# Antibody substitutions against an NfeD-like domain

The target is an NfeD-like C-terminal domain-containing protein from Cyanobacteriota: MFIFQNPSDRRAIVEETIRPNHSGRVRFQGSWWFARCMADITIEPGEEVCVVGHQGITLLVEPSLVLTSGKN

The starting antibody Fv, numbered sequentially along each chain: VH: QVQLVQSGAEVKKPGSSVKVSCKASGYNFKYNLTHWVRQAPGQGLEWIGWILLLFDKTEYNEKFKGKATITADESTNTAYMELSSLRSEDTAVYYCARGEGPEYIDYWGQGTLVTVSS VL: DIQMTQSPSTLSASVGDRVTITCRSSQSLLDDNGNNQLEWYQQKPGKAPKLLIYKASTLQSGVPARFSGSGSGTEFTLTISSLQPDDFATYYCFQDLDYPFTFGQGTKVEVK

Computed backbone of the complex, before any changes:
């Protein structure tokens, strides 16, 4: 079960590149964390991601706002 | 300002238990590891384990499993370490310390001397 | 377990000396991102340890510039470029790459 339901509480900023099958780093809730992305994509430093879960103490993230872009 | 303030020194008899407290302030206690480290008199440092409230997770050095129990209380921003079945070799200064997120220890409590004597 | 071995165990020095302490690990301390998970701590009698260097070479805020760290993989060095009276202490290296996390045995820097 994911522990945050408010999207703003799940917000993190990438600090070290997240590559497919590799951990990167994010700033989350005032501290840095190891983070992995489930999708086969690379996320660069400065990009916003959403925390969607964890494995141990590594965060699982996905890109923020990508799904809301474009139509208007 | 990051601060960790520990409970006072304890003198205990063999076979008893002790619970050391560590009150955190100046940072988000839930989102940072709290480590415990010991130092026997005249000896080096040994890592005991950590707790992370965000995921209700603890990690222990195998050497201290069954000896040490690490807990925390989010409402008081306080970590605890209980030592059971005390022996004279458990005499040491016990430190709590903050991890920078999941990594290196950057701030330390002042230490709590636990003396176990017959 | 990753074993951490410091040398020397004790070092006698005078104010103004260049001091070098080495730390060797039984395994590489490089993580998947190319960071060395090695720290240096200073401890004075009766006091808690104080962080000097993290990730092998990054100076902690508020630590004097005469302290520096170098090395990678399995061999690391703490250097004090010009020893000051405040620097007589015991120094520990620490690895936080893999459980259990382990300290070196310490190096006591004392007055010659």
């Amino acid at each position: 079960m994911f522990i945050f339901q408010n999207p703003s509480d799940r917000r993190a900023i990438v600090e070290e590149t997240i590559r497919p099958n590799h951990s990167g780093r994010v700033r989350f809730q005032g501290s840095w964390w190891f983070a992995r992305c489930m999708a086969d994509i690379t996320i660069e430093p400065g990009e916003e991601v959403c925390v969607v879960g964890h494995q141990g103490i590594t965060l699982l993230v996905e890109p923020s706002l990508v799904l809301t872009s474009g139509k208007n | 300002q990051v601060q960790l303030v520990q409970s006072g020194a304890e003198v205990k008899k063999p076979g008893s238990s002790v619970k050391v407290s560590c009150k955190a302030s100046g940072y988000n206690f839930k989102y940072n590891l709290t480590h415990w480290v010991r130092q026997a008199p005249g000896q080096g440092l040994e890592w005991i384990g950590w707790i992370l409230l965000l995921f209700d997770k603890t990690e222990y050095n195998e050497k201290f499993k069954g000896k040490a129990t690490i807990t925390a209380d989010e409402s008081t921003n306080t970590a605890y370490m209980e030592l059971s079945s005390l022996r004279s070799e458990d005499t040491a200064v016990y430190y709590c310390a903050r991890g920078e997120g999941p990594e290196y220890i950057d701030y330390w409590g002042q230490g709590t001397l636990v003396t176990v004597s017959s | 377990d990753i074993q951490m071995t410091q040398s020397p165990s004790t070092l006698s020095a005078s104010v103004g000396d260049r001091v070098t302490i080495t730390c060797r690990s039984s395994q590489s301390l490089l993580d998947d991102n190319g960071n060395n998970q090695l720290e240096w701590y200073q401890q004075k009698p009766g006091k808690a340890p104080k962080l000097l260097i993290y990730k092998a070479s990054t100076l902690q805020s508020g630590v004097p510039a005469r302290f520096s760290g170098s090395g990678s993989g399995t061999e690391f060095t703490l250097t004090i470029s010009s020893l000051q009276p405040d620097d007589f202490a015991t120094y520990y290296c620490f690895q936080d790459l893999d459980y259990p996390f382990t300290f070196g045995q310490g190096t006591k820097v004392e007055v010659k």

All structures and binding outcomes here are computed predictions, and none has been measured.

## Step 1: Heavy P102->V

Heavy P102->V, in CDR-H3, is predicted to boost binding. The starting design has no reliable placement on the target, whereas V102 rests against target W33, F34 and I57 and forms a backbone-to-backbone hydrogen bond with target W32. Proline lacks a backbone NH and restricts loop shape, so valine may free the loop to pair with this strand while supplying a compact hydrophobic side chain. This variant becomes the incumbent, the design that subsequent steps build on.

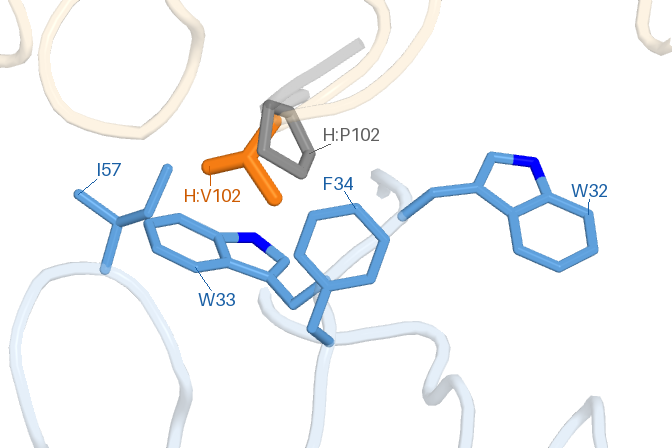
Heavy P102->V is shown with target W32, W33, F34 and I57, with the old side chain gray, the new one orange and target residues blue. In every panel, a dashed line is a polar contact in that particular model; only those that persist from model to model count as bonds in the text.

## Step 2: Heavy V102->I

With heavy V102->I, the design is less likely to bind, by the model. Valine's contacts with target W32, W33, F34 and I57 give way to an uncertain binding mode. Isoleucine is only one carbon larger, which suggests a tight fit at this position. Valine stays.

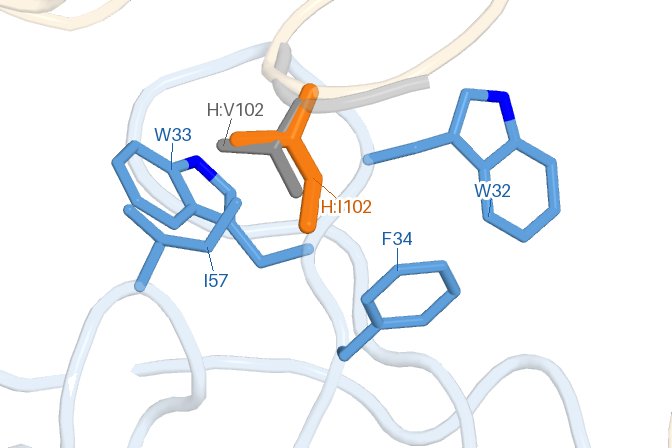
Heavy V102->I is shown beside target W32, W33, F34 and I57.

## Step 3: Heavy G101->E and light K55->R

Together, heavy G101->E and light K55->R give a large predicted loss. In the incumbent, G101 grazes target S31, W32 and W33, while K55 in CDR-L2 forms a salt bridge with target E16 close to the positive target R25. The variant cannot be placed reliably. Glutamate may crowd the strand, or arginine may sit poorly near R25, but the pair does not separate these possibilities. Both are discarded.

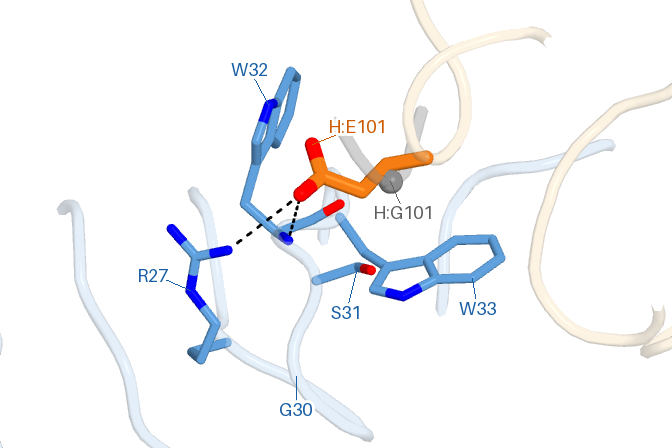
Heavy G101->E appears with target R27, G30, S31, W32 and W33.

## Step 4: Heavy E100->V and V102->Y

The modelled interaction gets much weaker with heavy E100->V and V102->Y, and no dependable complex emerges. Valine cannot reproduce the salt bridge between E100 and target R27, and tyrosine is probably too bulky for the site beside target W33, F34 and I57. Either could contribute, and neither is kept.

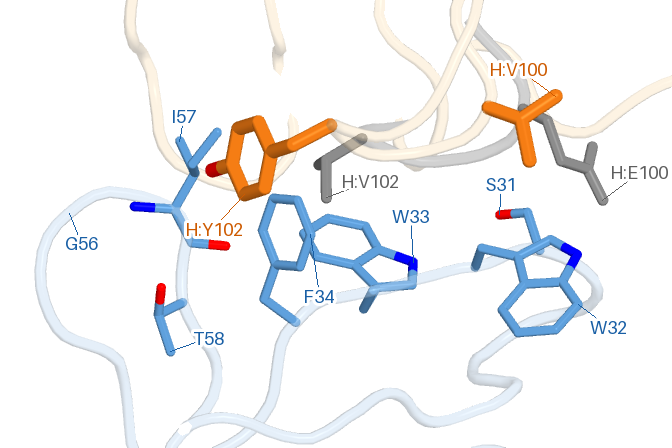
Heavy V102->Y and E100->V are laid onto the earlier design's pose near target S31 to F34 and G56 to T58.

## Step 5: Heavy K57->R and light N33->R

Heavy K57->R with light N33->R is predicted to be deleterious. In CDR-H2, lysine's contact with target G56 becomes a glancing approach to G56 and I57. In CDR-L1, N33 hydrogen-bonds to the backbone of target S23; arginine also bonds to S23, adds a salt bridge with target E16, and lies against target G24 and F34.

Elsewhere, however, light D31 and heavy E103 lose their respective salt bridge and packing with target R25, and heavy E100 slips off target S31. New contacts apparently need not make up for disturbed ones. The incumbent stands.

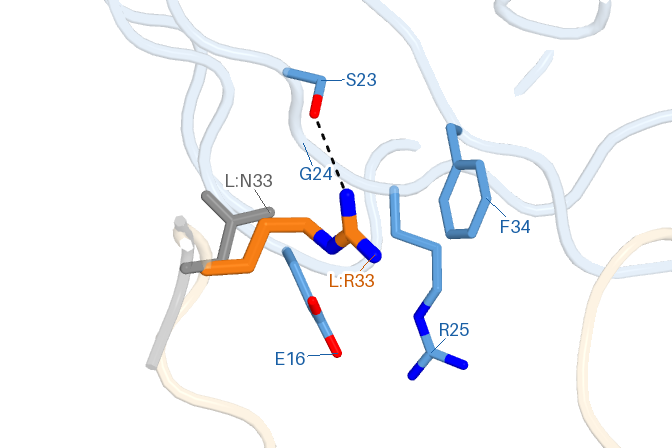
Light N33->R is drawn with target E16, S23, G24, R25 and F34.

## Step 6: Heavy Y31->V

Heavy Y31->V, in CDR-H1, is predicted to be roughly neutral. Tyrosine lies against target F4, F28, Q29 and W33, and its backbone hydrogen-bonds to target S31. Valine retains only the Q29 contact, and heavy E100 also loses touch with target S31. The contacts do not explain why this costs so little. With no clear gain, tyrosine remains.

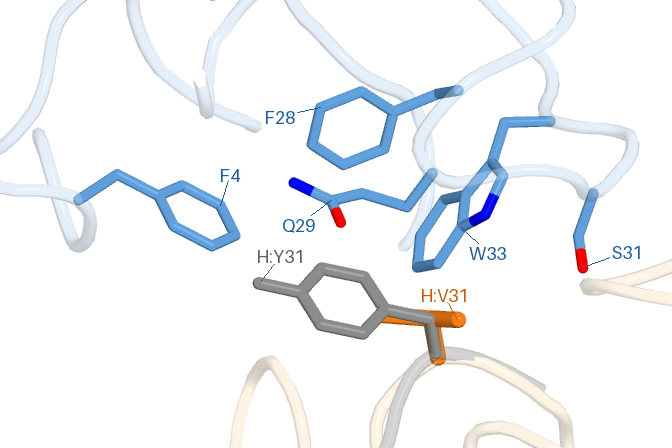
Heavy Y31->V is shown among target F4, F28, Q29, S31 and W33.

## Step 7: Heavy N28->W

The model expects heavy N28->W to diminish binding. This CDR-H1 asparagine has no lasting contact with the target, and tryptophan merely brushes target Q29. A large hydrophobic ring with little to bury against offers no obvious benefit, though the loss itself is not explained by the contacts. The substitution is dropped.

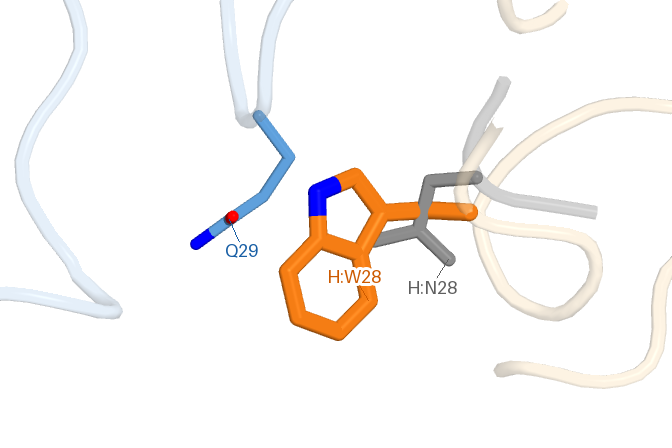
Heavy N28->W appears next to target Q29.

## Step 8: Light N35->T

Light N35->T leaves predicted binding about unchanged. Both residues hydrogen-bond to target E16 from CDR-L1, and threonine also leans on target R25. Either small hydrogen-bond donor seems adequate here, and the incumbent keeps asparagine.

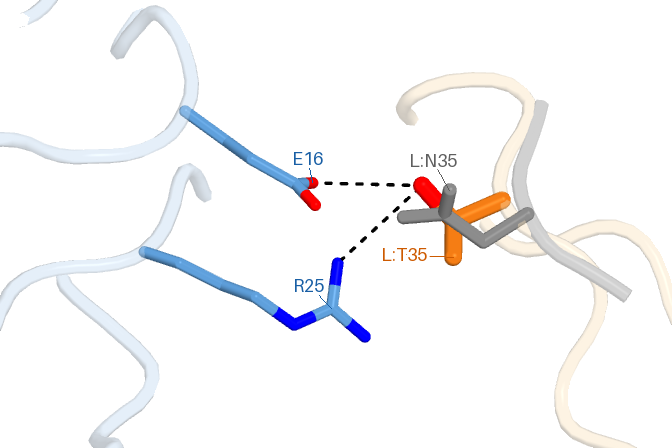
Light N35->T is shown with target E16 and R25.

## Step 9: Heavy Y31->W and F55->V

A large predicted loss follows heavy Y31->W and F55->V, leaving the binding mode unresolved. In the incumbent, F55 in CDR-H2 covers target W33, H54, I57 and L59, a mostly hydrophobic surface that valine would struggle to span. Tryptophan might also fit poorly in tyrosine's place near target F4 and F28. The pair is rejected without showing which matters more.

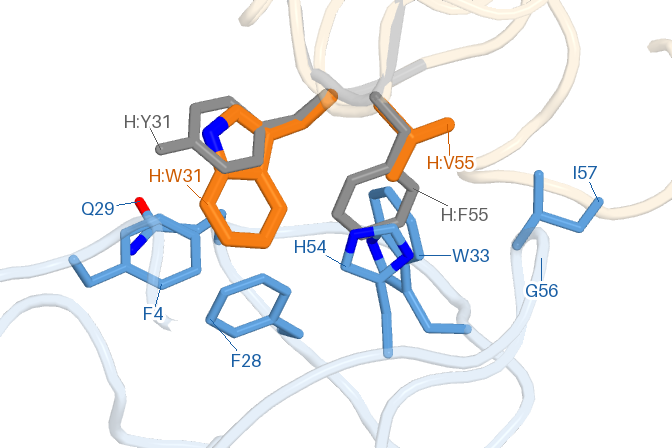
Heavy Y31->W and F55->V are laid onto the earlier design's pose beside target F4, F28, Q29, W33, H54, G56 and I57.

## Step 10: Light D31->E

Light D31->E makes the modelled interaction weaker. The salt bridge to target R25 survives, but light N33 loses its hydrogen bond to the target S23 backbone and light K55 loses its salt bridge to target E16. The longer acid may hold R25 at the price of shifting its neighbours. Aspartate is retained.

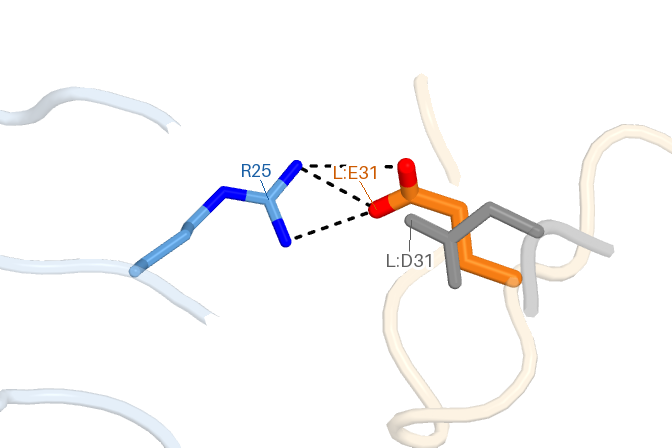
Light D31->E is drawn beside target R25.

## Step 11: Light D32->A and N33->D

After light D32->A and N33->D, the design is much less likely to bind, by the model. D32 only skims target H22 in the incumbent, while N33 bonds to the target S23 backbone; the variant has no trustworthy placement. Aspartate lacks asparagine's side-chain hydrogen-bond donor and brings negative charge near target E16, though the alanine could also be responsible. Neither is carried forward.

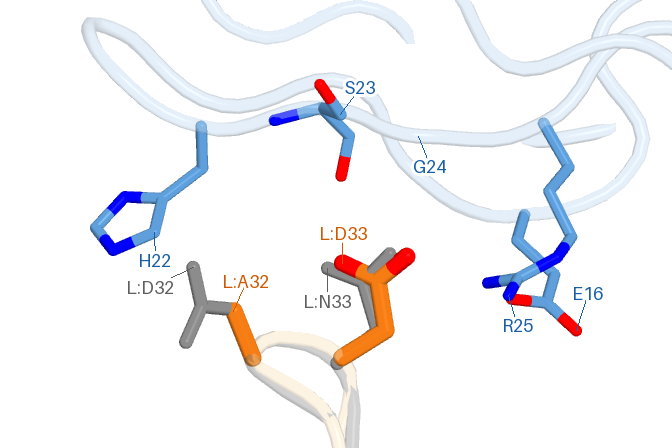
Light N33->D and D32->A are laid onto the earlier design's pose near target E16, H22, S23, G24 and R25.

## Step 12: Heavy G101->T

Heavy G101->T is a predicted loss. Glycine's slight contact with target S31, W32 and W33 is replaced by an ill-defined complex. Even a modest, uncharged side chain may be too much here, or the loop may need a backbone shape that glycine adopts more easily. Glycine stays.

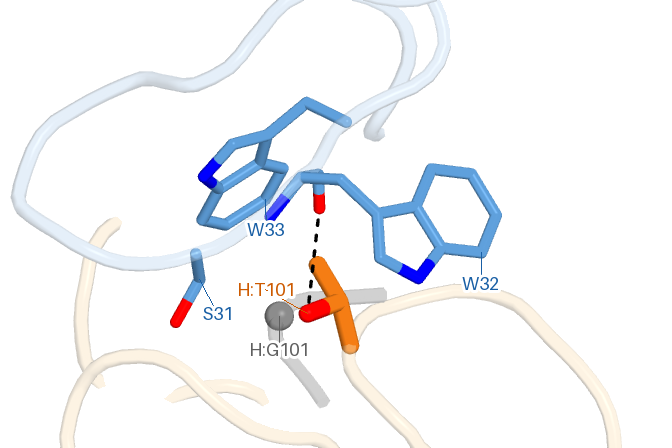
Heavy G101->T is shown against target S31, W32 and W33.

## Step 13: Heavy E100->S

Predicted binding falls with heavy E100->S. Glutamate forms a salt bridge with target R27 and rests on target S31 and W32, whereas serine loses the bridge and hardly reaches the other two. Consistent with step 4, both charge and length seem useful here. The incumbent is unchanged.

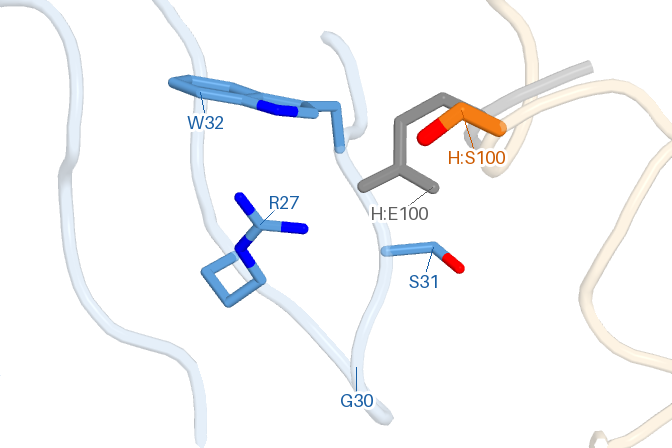
Heavy E100->S appears with target R27, G30, S31 and W32.

## Step 14: Heavy F55->Y and light K55->F

Heavy F55->Y combined with light K55->F is predicted to be strongly deleterious, and the model finds no convincing arrangement. Tyrosine adds a polar hydroxyl to a ring that sits against target W33, H54, I57 and L59. On the light chain, phenylalanine cannot form lysine's salt bridge with target E16. Both are plausible liabilities, and both are set aside.

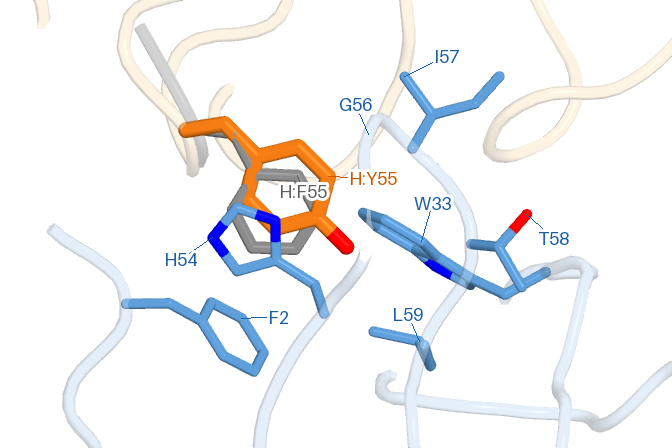
Heavy F55->Y is drawn with target F2, W33, H54, G56, I57, T58 and L59.

## Step 15: Light N33->H

Light N33->H is predicted to diminish binding. Asparagine's hydrogen bond to the target S23 backbone gives way to faint contacts with target E16, T17, R19, S23 and G24. Together with the arginine and aspartate variants, this suggests that a small neutral amide suits the position, so asparagine is kept.

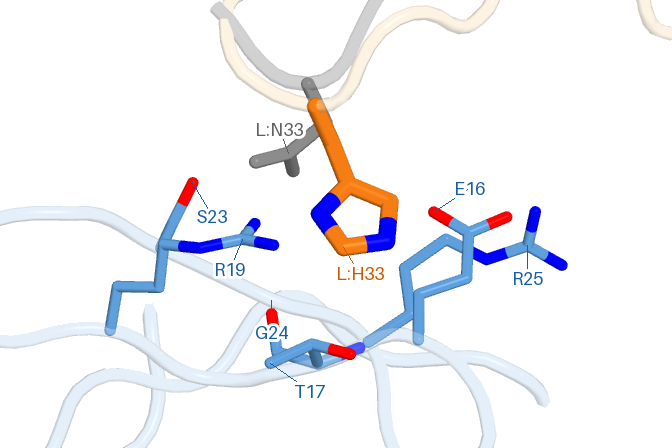
Light N33->H is shown among target E16, T17, R19, S23, G24 and R25.

## Step 16: Heavy G101->D

The modelled interaction becomes far weaker with heavy G101->D. The close approach to target S31, W32 and W33 is again replaced by an uncertain placement. Glutamate, threonine and aspartate variants all behave this way, pointing to a need for glycine's size or flexibility, with negative charge perhaps an added cost. The substitution is discarded.

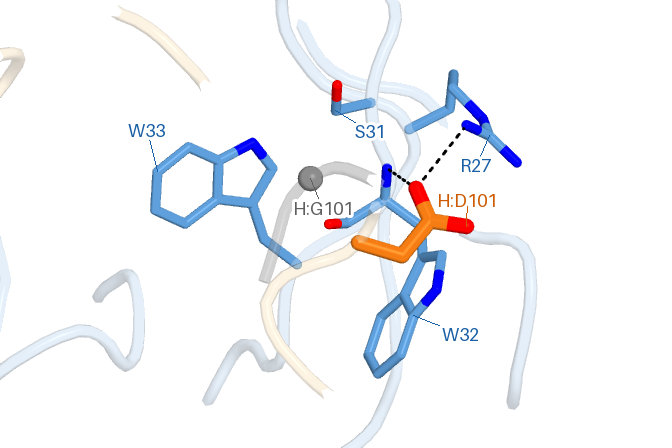
Heavy G101->D appears beside target R27, S31, W32 and W33.

## Step 17: Heavy N32->H and K57->E

Heavy N32->H with K57->E is predicted to be beneficial. In CDR-H1, asparagine's hydrogen bond to target S31 shrinks to a passing contact from histidine. In CDR-H2, glutamate keeps lysine's contact with target G56 and adds target I57. Meanwhile, light D31 loses its salt bridge with target R25. These mixed changes do not clearly explain the gain, and neither substitution can be credited alone. Both enter the new incumbent.

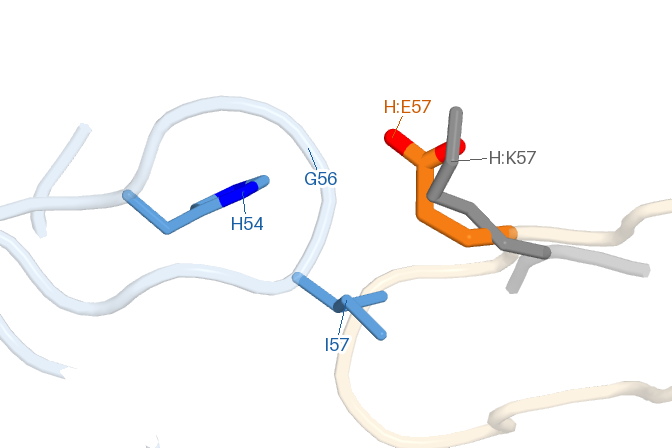
Heavy K57->E is shown with target H54, G56 and I57.

## Step 18: Heavy E103->M

Heavy E103->M, in CDR-H3, brings a predicted gain. Glutamate lies against target R25, W32 and F34 and forms a salt bridge with R25. Methionine gives up the bridge but keeps all three contacts and adds target W33, while heavy F55 loses a contact with target I3. A flexible, nonpolar side chain probably suits these aromatic surroundings better than a partly buried charge. The variant becomes the incumbent.

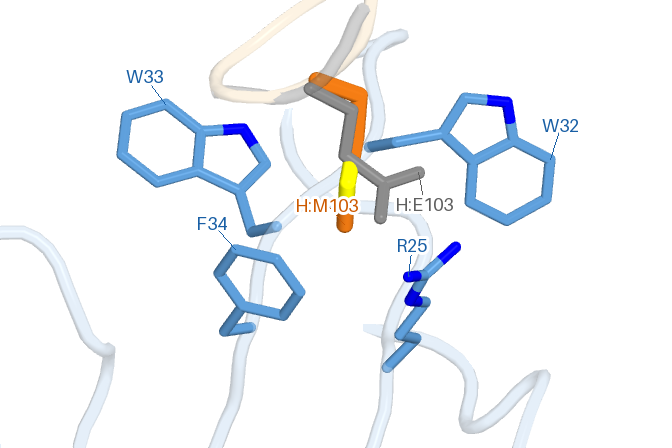
Heavy E103->M is drawn against target R25, W32, W33 and F34.

## The resulting design

The best design carries heavy N32->H, K57->E, P102->V and E103->M. By the model, it is far more likely to bind than the start, although confidence in its interface is only moderate.

Its sequence is: VH: QVQLVQSGAEVKKPGSSVKVSCKASGYNFKYHLTHWVRQAPGQGLEWIGWILLLFDETEYNEKFKGKATITADESTNTAYMELSSLRSEDTAVYYCARGEGVMYIDYWGQGTLVTVSS VL: DIQMTQSPSTLSASVGDRVTITCRSSQSLLDDNGNNQLEWYQQKPGKAPKLLIYKASTLQSGVPARFSGSGSGTEFTLTISSLQPDDFATYYCFQDLDYPFTFGQGTKVEVK

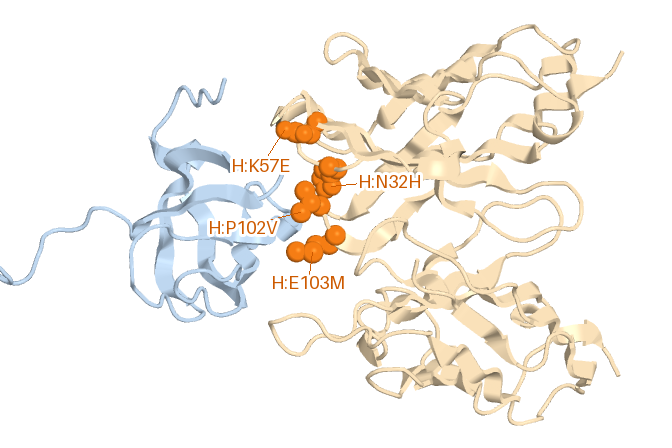
The whole final complex is shown with the target pale blue, the binder pale orange and the side chains that differ from the start as orange spheres.

## What this target wants from a binder

The predictions favor a hydrophobic centre on the strand containing target W32, W33 and F34. Heavy V102 supplies backbone pairing and a compact side chain, heavy M103 adds flexible nonpolar contact, and heavy G101 appears to let the loop approach. Nearby, heavy W50, L52, L54 and F55 cover the surface around target W33 and I57. Heavy Y31 also reaches W33, but seems more replaceable.

Around this centre, the predictions favor polar partners of suitable length: heavy E100 for target R27, light D31 for target R25 (a salt bridge present again in the final complex), and light K55, N33 and N35 for target E16. Heavy H32 and E57 are supported only as a pair.

They disfavor adding a side chain at heavy 101, proline or anything larger than valine at heavy 102, shortening heavy E100, lengthening light D31, replacing light N33, and adding bulk at heavy 28. Changes to heavy F55 and light K55 also warrant caution, though these were tested only in combinations.